Student: The target is the transcription factor VBP from Multicrustacea, or possibly one domain of it. Its sequence is: MWTFCDSTAEQRTLLCVYKLTILSSVQVVPDEAKDQKYWTRRERNNYAAKRSREARRLKENQIVLRANFLEKENVALRESIEEITRENERLKERLSSCTCR

The starting design is a 90-residue minibinder: GEEARKRGTEDATLLARAALKVGSPEAITILLDHYEVHVDGNNDDALEILAKALIPLIEKYGDDFEDGKDVAEEYKDIAEDDLAEIEADQ

The two are predicted to dock like this:
């Protein structure tokens, strides 16, 4: 039974159209067509793209810092578990040596 | 040439239609990649089509844009200004 198109099928279509069209859309602009409007538009777009890359880099750095913190915390927790386990074994030993029979 | 520019415009139309049908933050990224190509290629017809799709997508999904809401708003401002400029030249 076929229901409505799901978002995965629509996303595959979008990606397929994107891949088929992005390279063929590249065009060379002759120098005489590059007026002030052209350069102003390119400058604004390039600035927004720079901000986009900077935002992504910051997010990636935050992920790395958080991963490093969690790894250190994991090691500390594992060491605590080992110490608690050793203390537990020591207390068990004390209880067994104090058993009256 | 003129035939390559017409093909670029037709491809932008197809892409914009597909992106609006998906309606997601990822569609914004895809349209922005094509927008940059047509800025570099000076294809106002394609930019008009892409801007008309970008504006509503950013309005609805920009808060979840991969590179942040502030960047999405800047791209929306660019698309609005470019669209107004293109329409004024017609």
């Amino acid at each position: 039974m076929w229901t409505f198109c799901d978002s995965t099928a629509e996303q595959r279509t979008l990606l397929c159209v994107y891949k088929l069209t992005i390279l063929s859309s590249v065009q060379v602009v002759p120098d005489e067509a590059k007026d002030q409007k052209y350069w102003t538009r390119r400058e604004r777009n390039n600035y927004a793209a720079k901000r986009s890359r900077e935002a992504r880099r910051l997010k990636e750095n935050q992920i790395v810092l958080r991963a490093n913190f969690l790894e250190k915390e994991n090691v500390a927790l594992r060491e605590s578990i080992e110490e608690i386990t050793r203390e537990n074994e020591r207390l068990k030993e004390r209880l067994s040596s104090c058993t009256c029979r | 040439g003129e035939e390559a520019r017409k093909r670029g415009t037709e491809d932008a139309t197809l892409l914009a239609r597909a992106a609006l049908k998906v309606g997601s933050p990822e569609a914004i990224t895809i349209l922005l990649d094509h927008y940059e190509v047509h800025v570099d290629g000076n294809n106002d017809d394609a930019l008009e089509i892409l801007a008309k799709a970008l504006i509503p997508l950013i309005e609805k999904y920009g808060d979840d844009f991969e590179d942040g809401k502030d960047v999405a708003e800047e791209y929306k401002d660019i698309a609005e200004d470019d669209l107004a400029e293109i329409e004024a030249d017609q």

What is the site like?

Tutor: It is mostly helical, with a largely hydrophobic stretch from target Leu14 to Val29 and a positively charged one from Lys37 to Lys59. All structures and binding effects here come from computation, not experiment.

Student: The first candidate changes binder aspartate 77 to tyrosine and aspartate 81 to asparagine. Asp77 grazes target Arg44, while Asp81 forms a salt bridge with it. What happens?

Tutor: The pair is predicted to diminish binding greatly. No reliable complex emerges, perhaps because negative charge is removed beside the arginine.

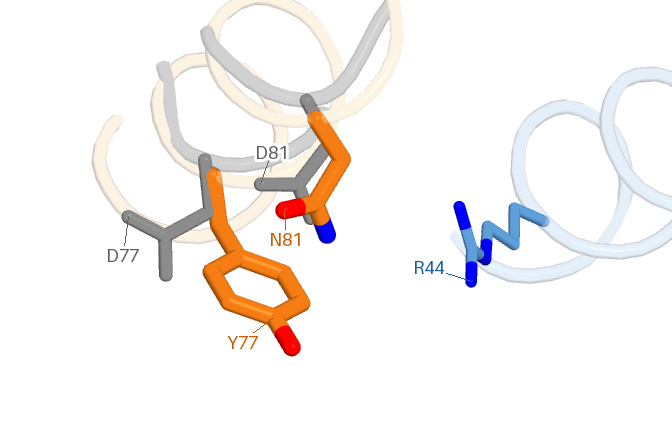
Aspartate 77 to tyrosine and aspartate 81 to asparagine near target Arg44, with old side chains gray, new ones orange and target residues blue. Throughout, dashed lines are the polar contacts of just the one model drawn; the description keeps to bonds found in a majority of the models.

Student: Next come histidine 34 to methionine, glycine 41 to serine and isoleucine 78 to valine. His34 touches target Tyr18, Thr21 and Ile22, hydrogen-bonding to Thr21. Gly41 brushes target Gln27 and Val29, and Ile78 rests against target Arg44.

Tutor: This is a poorer predicted binder. Met34 keeps only the Thr21 and Ile22 packing, while Ser41 and Val78 retain their partners. Other contacts come and go, leaving the cause unclear.

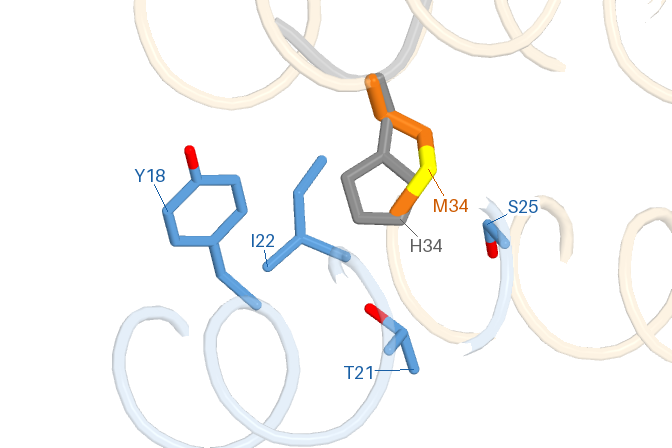
Histidine 34 to methionine, with target Tyr18, Thr21 and Ile22.

Student: What about glycine 8 to arginine, aspartate 67 to leucine and glutamate 74 to asparagine? Gly8 skims target Ser25, while Asp67 and Glu74 pair with target Arg56 and Arg51, respectively.

Tutor: They come out far behind in the prediction, without a dependable binding arrangement. Losing both acidic partners for those arginines is a plausible cause.

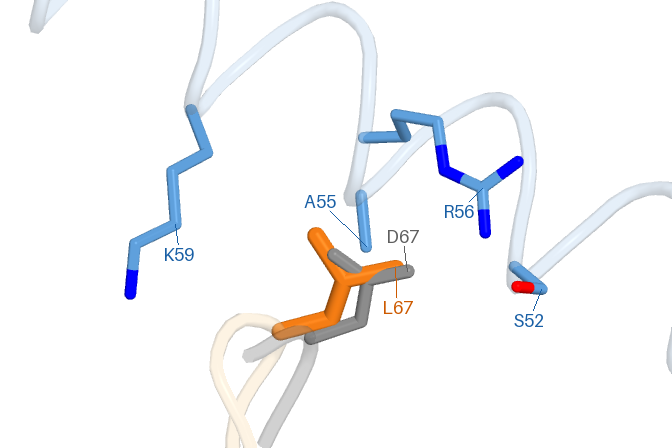
Aspartate 67 to leucine, with target Ser52 and Arg56.

Student: And aspartate 70 to tyrosine with isoleucine 78 to glutamine? Asp70 hardly reaches target Arg51, and Ile78 lies against target Arg44.

Tutor: That is predicted to be very harmful, and the binder's placement becomes uncertain. Polar glutamine may suit the arginine's hydrocarbon stem less well, though the tyrosine could also matter.

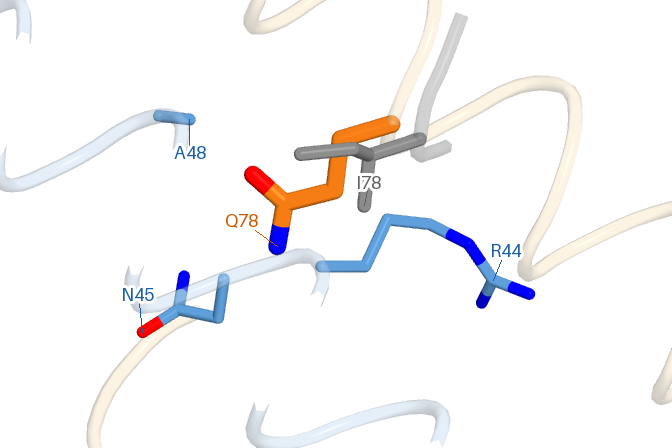
Isoleucine 78 to glutamine, with target Arg44, Asn45 and Ala48.

Student: Consider glycine 1 to leucine, alanine 18 to phenylalanine and valine 22 to alanine. Gly1 grazes target Gln27, Ala18 meets target Leu14, and Val22 touches target Glu10, Gln11 and Leu14.

Tutor: The set is predicted to diminish binding. Leu1 has no lasting contact, Phe18 reaches target Thr13 and Val17 instead, and Ala22 loses Gln11. The ring may be too bulky for alanine's spot, but its effect isn't isolated.

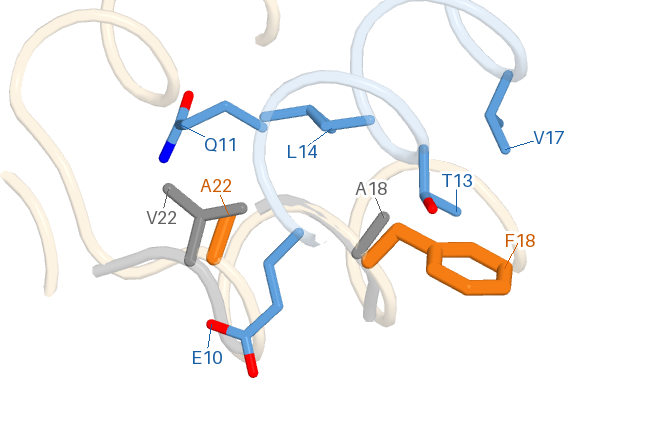
Alanine 18 to phenylalanine and valine 22 to alanine, with target Glu10, Leu14 and Val17.

Student: How about aspartate 40 to asparagine, glycine 41 to serine and tyrosine 75 to arginine? Asp40 pairs with target Arg42, Gly41 skirts the target's loop, and Tyr75 covers target Ala48 and hydrogen-bonds to the neighboring backbone.

Tutor: This is a much poorer predicted binder, with no trustworthy placement. Removing an acid and adding arginine probably clashes with such a positive surface.

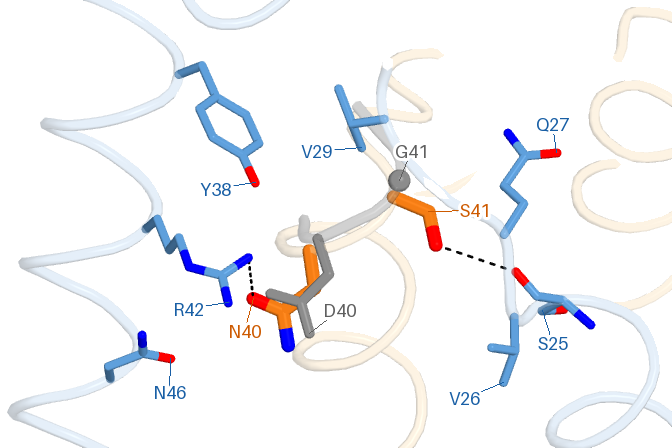
Aspartate 40 to asparagine and glycine 41 to serine, with target Val29, Tyr38 and Arg42.

Student: Then leucine 15 to histidine and histidine 34 to tyrosine? Binder Leu15 touches target Val17 and Tyr18, and His34 also meets Tyr18.

Tutor: In the prediction, they come out far behind. His15 hydrogen-bonds to target Thr21, and Tyr34 lies against target Thr21 and Ile22. Neither reaches Tyr18, and packing around target Leu14 thins, suggesting a worse hydrophobic fit.

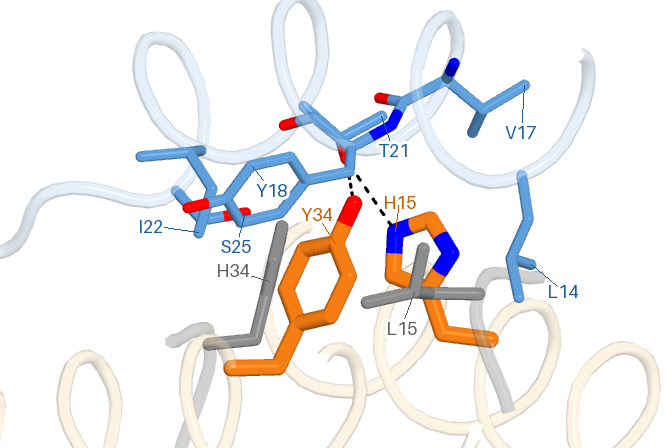
Leucine 15 to histidine and histidine 34 to tyrosine, with target Val17, Tyr18 and Thr21.

Student: Take isoleucine 30 to methionine, glutamate 66 to leucine and isoleucine 86 to methionine. Ile30 contacts target Leu14 and Tyr18, Glu66 pairs with target Arg56, and Ile86 brushes target Arg41.

Tutor: Together they are predicted to diminish binding sharply, and no convincing complex appears. The missing charge, or flexible methionine replacing branched isoleucine, could be responsible.

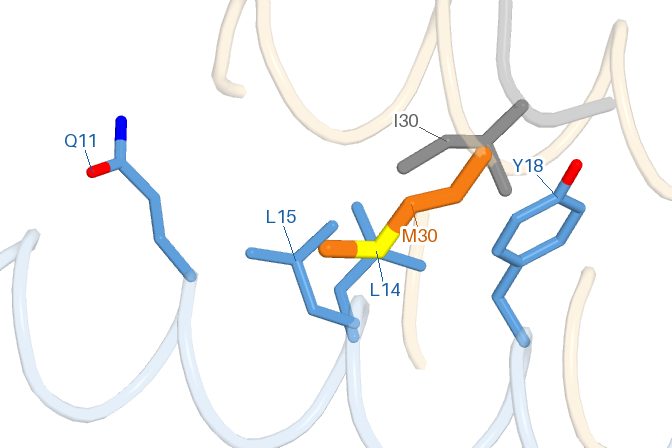
Isoleucine 30 to methionine, overlaid on the earlier design's pose, with target Leu14 and Tyr18.

Student: What of leucine 14 to valine, glycine 41 to isoleucine and leucine 47 to lysine? Binder Leu14 touches target Val17, Gly41 borders the target's loop, and Leu47 leans on target Arg41.

Tutor: They are predicted to be very harmful, leaving the docking unresolved. Lysine may repel Arg41, and isoleucine may crowd the loop.

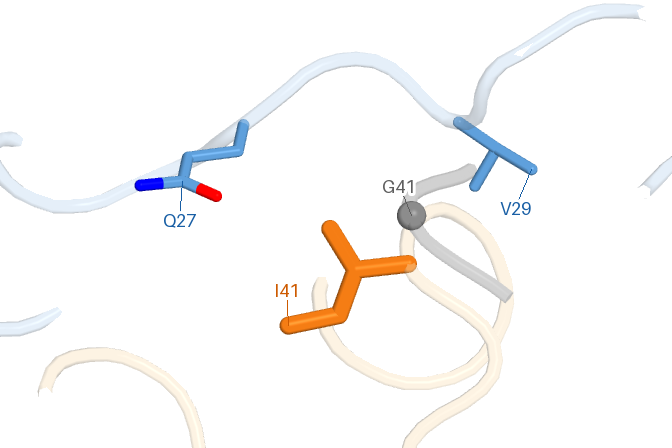
Glycine 41 to isoleucine, with target Gln27 and Val29.

Student: And lysine 21 to phenylalanine with valine 22 to isoleucine? Both original residues touch target Glu10, and Val22 also meets target Gln11 and Leu14.

Tutor: The result is a far poorer predicted binder, with no reliable geometry. Larger hydrophobic groups may fit badly beside charged Glu10.

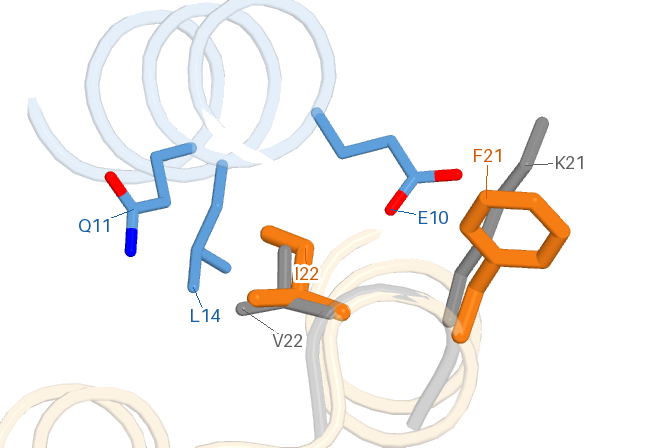
Lysine 21 to phenylalanine and valine 22 to isoleucine, overlaid on the earlier design's pose, with target Glu10, Gln11 and Leu14.

Student: Next are alanine 19 to phenylalanine and glutamate 85 to aspartate. Ala19 grazes target Leu14, while Glu85 touches target Lys37 and pairs with target Arg41.

Tutor: This candidate comes out behind in the prediction. Phe19 finds no steady partner, and its helix loses some packing against the target. Asp85 keeps the charge but loses the salt bridge, probably because it is shorter. Either mutation could contribute.

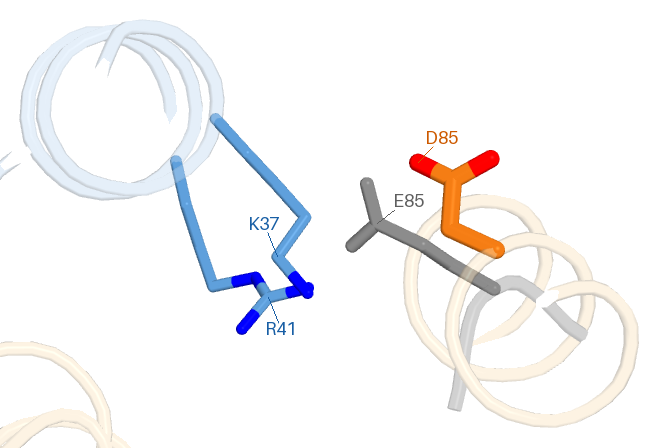
Glutamate 85 to aspartate, with target Lys37 and Arg41.

Student: What about alanine 18 to serine with histidine 34 to methionine? Ala18 touches target Leu14, and His34 meets target Tyr18, Thr21 and Ile22.

Tutor: The pair is predicted to boost binding, and this becomes the running best. Ser18 stays against target Leu14, Met34 spans target Thr21, Ile22 and Ser25, and binder Glu36 gains a salt bridge to target Arg42. Flexible methionine may follow this surface well, but it also appears in an earlier, poorer candidate, so it cannot take sole credit.

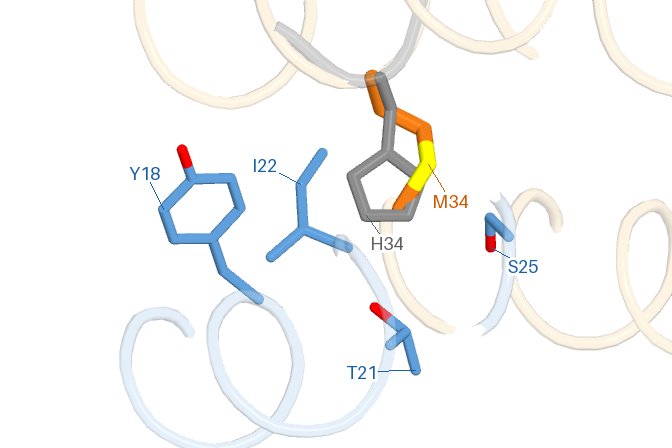
Histidine 34 to methionine, with target Thr21, Ile22 and Ser25.

Student: On that background come aspartate 11 to asparagine, valine 22 to alanine and asparagine 42 to isoleucine. Asp11 touches target Thr21, Val22 meets target Glu10, Gln11 and Leu14, and Asn42 contacts target Tyr38.

Tutor: This comes out ahead in the prediction and is the new running best. Asn11 hydrogen-bonds to target Ser24, Ser25 and the Thr21 backbone. Ile42 nestles among target Val29, Ala33, Lys34 and Tyr38. Ala22 releases target Gln11, which now hydrogen-bonds to binder Ser24. The added hydrogen bonds and hydrophobic packing probably help, though their shares are unknown.

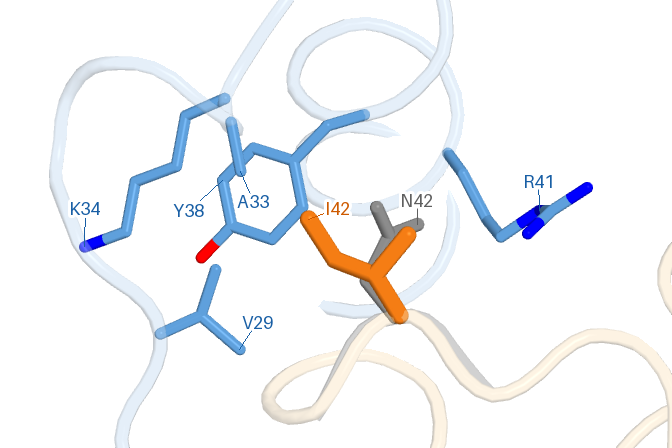
Asparagine 42 to isoleucine, with target Val29, Ala33, Lys34 and Tyr38.

Student: How do glutamate 36 to arginine and glycine 41 to serine compare with that? Glu36 pairs with target Arg42, and Gly41 skims target Gln27 and Val29.

Tutor: They are predicted to diminish binding greatly, with no settled arrangement. The reversed charge likely repels Arg42, although every candidate replacing Gly41 also falls behind.

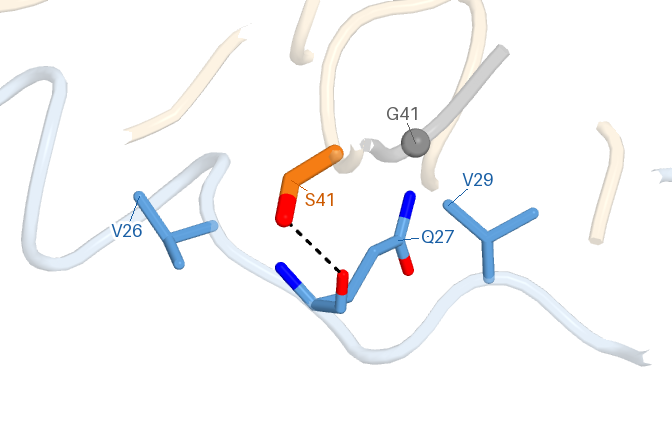
Glycine 41 to serine, with target Val26, Gln27 and Val29.

Student: Then threonine 9 to isoleucine, valine 39 to isoleucine and valine 71 to proline? Thr9 lacks a steady target contact, Val39 touches target Arg41 and Arg42, and Val71 meets target Arg51 and Ser52.

Tutor: That makes a much poorer predicted binder, whose position is uncertain. Proline lacks the backbone hydrogen a helix needs and may disrupt the binder's fourth helix.

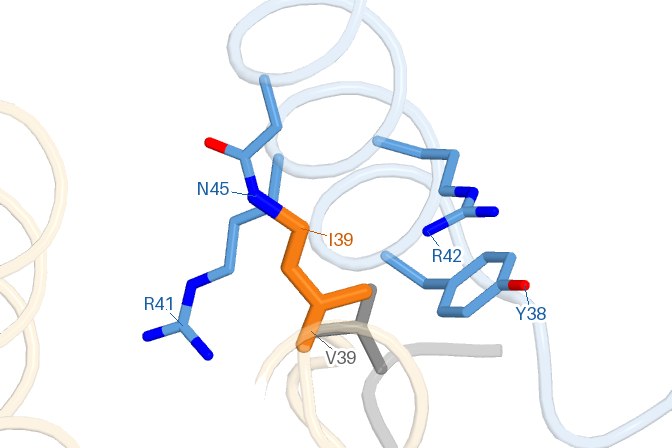
Valine 39 to isoleucine, with target Arg41 and Arg42.

Student: And histidine 38 to leucine with aspartate 77 to asparagine? The originals only brush target Ser25 and Arg44, respectively.

Tutor: They are predicted to be very harmful. Leu38 still grazes Ser25, and Asn77 has no lasting contact. Binder Glu36 loses its salt bridge and Ile42 loses target Val29 and Ala33, so the harm may be indirect, despite a new bridge from binder Asp82 to target Arg44.

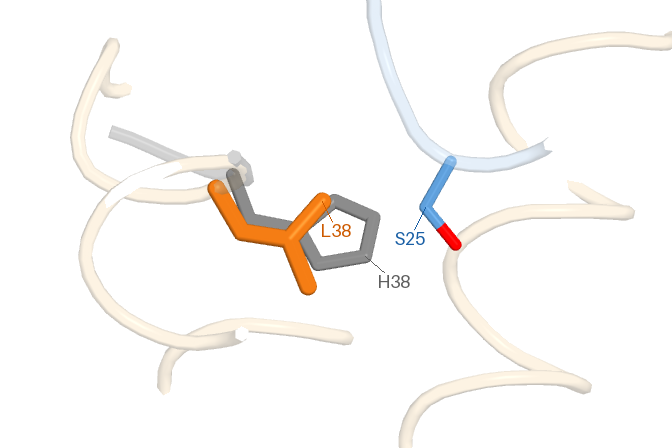
Histidine 38 to leucine, with target Ser25.

Student: Which design is best overall?

Tutor: The one carrying aspartate 11 to asparagine, alanine 18 to serine, valine 22 to alanine, histidine 34 to methionine and asparagine 42 to isoleucine. It is a far better predicted binder than the start, with a confidently modelled interface: GEEARKRGTENATLLARSALKAGSPEAITILLDMYEVHVDGINDDALEILAKALIPLIEKYGDDFEDGKDVAEEYKDIAEDDLAEIEADQ

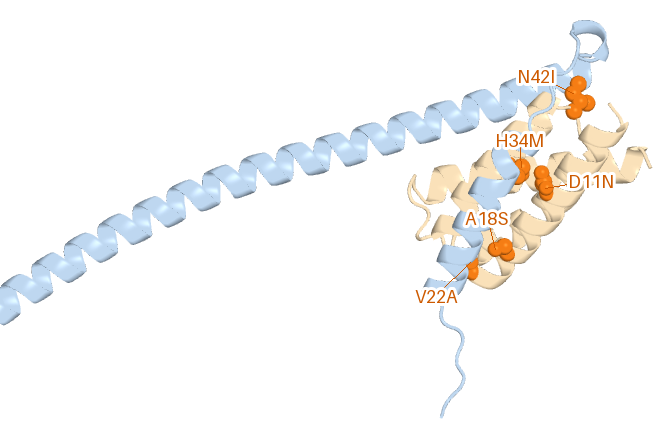
The final complex, with the target pale blue, the binder pale orange and side chains differing from the start as orange spheres.

Student: So what does this target want from a binder?

Tutor: Along its hydrophobic stretch and loop, the predictions favor nonpolar binder residues: Leu15, Ile30, Met34, Val37 and Ile42. Around these, they favor small side chains at binder positions 18 and 22, and hydrogen-bonding ones such as Asn11 and Asp33. Facing the target's arginines and lysines, they favor acids at binder positions 36, 40, 44, 66, 67, 74, 81, 82, 85 and 89, with Val39, Leu47, Val71, Tyr75 and Ile78 providing packing.

They disfavor removing or shortening those acids, adding positive charge nearby, putting bulky rings on the first helix, replacing Gly41 and placing proline within a helix. Since the mutations always come in groups, each single-position preference remains an inference.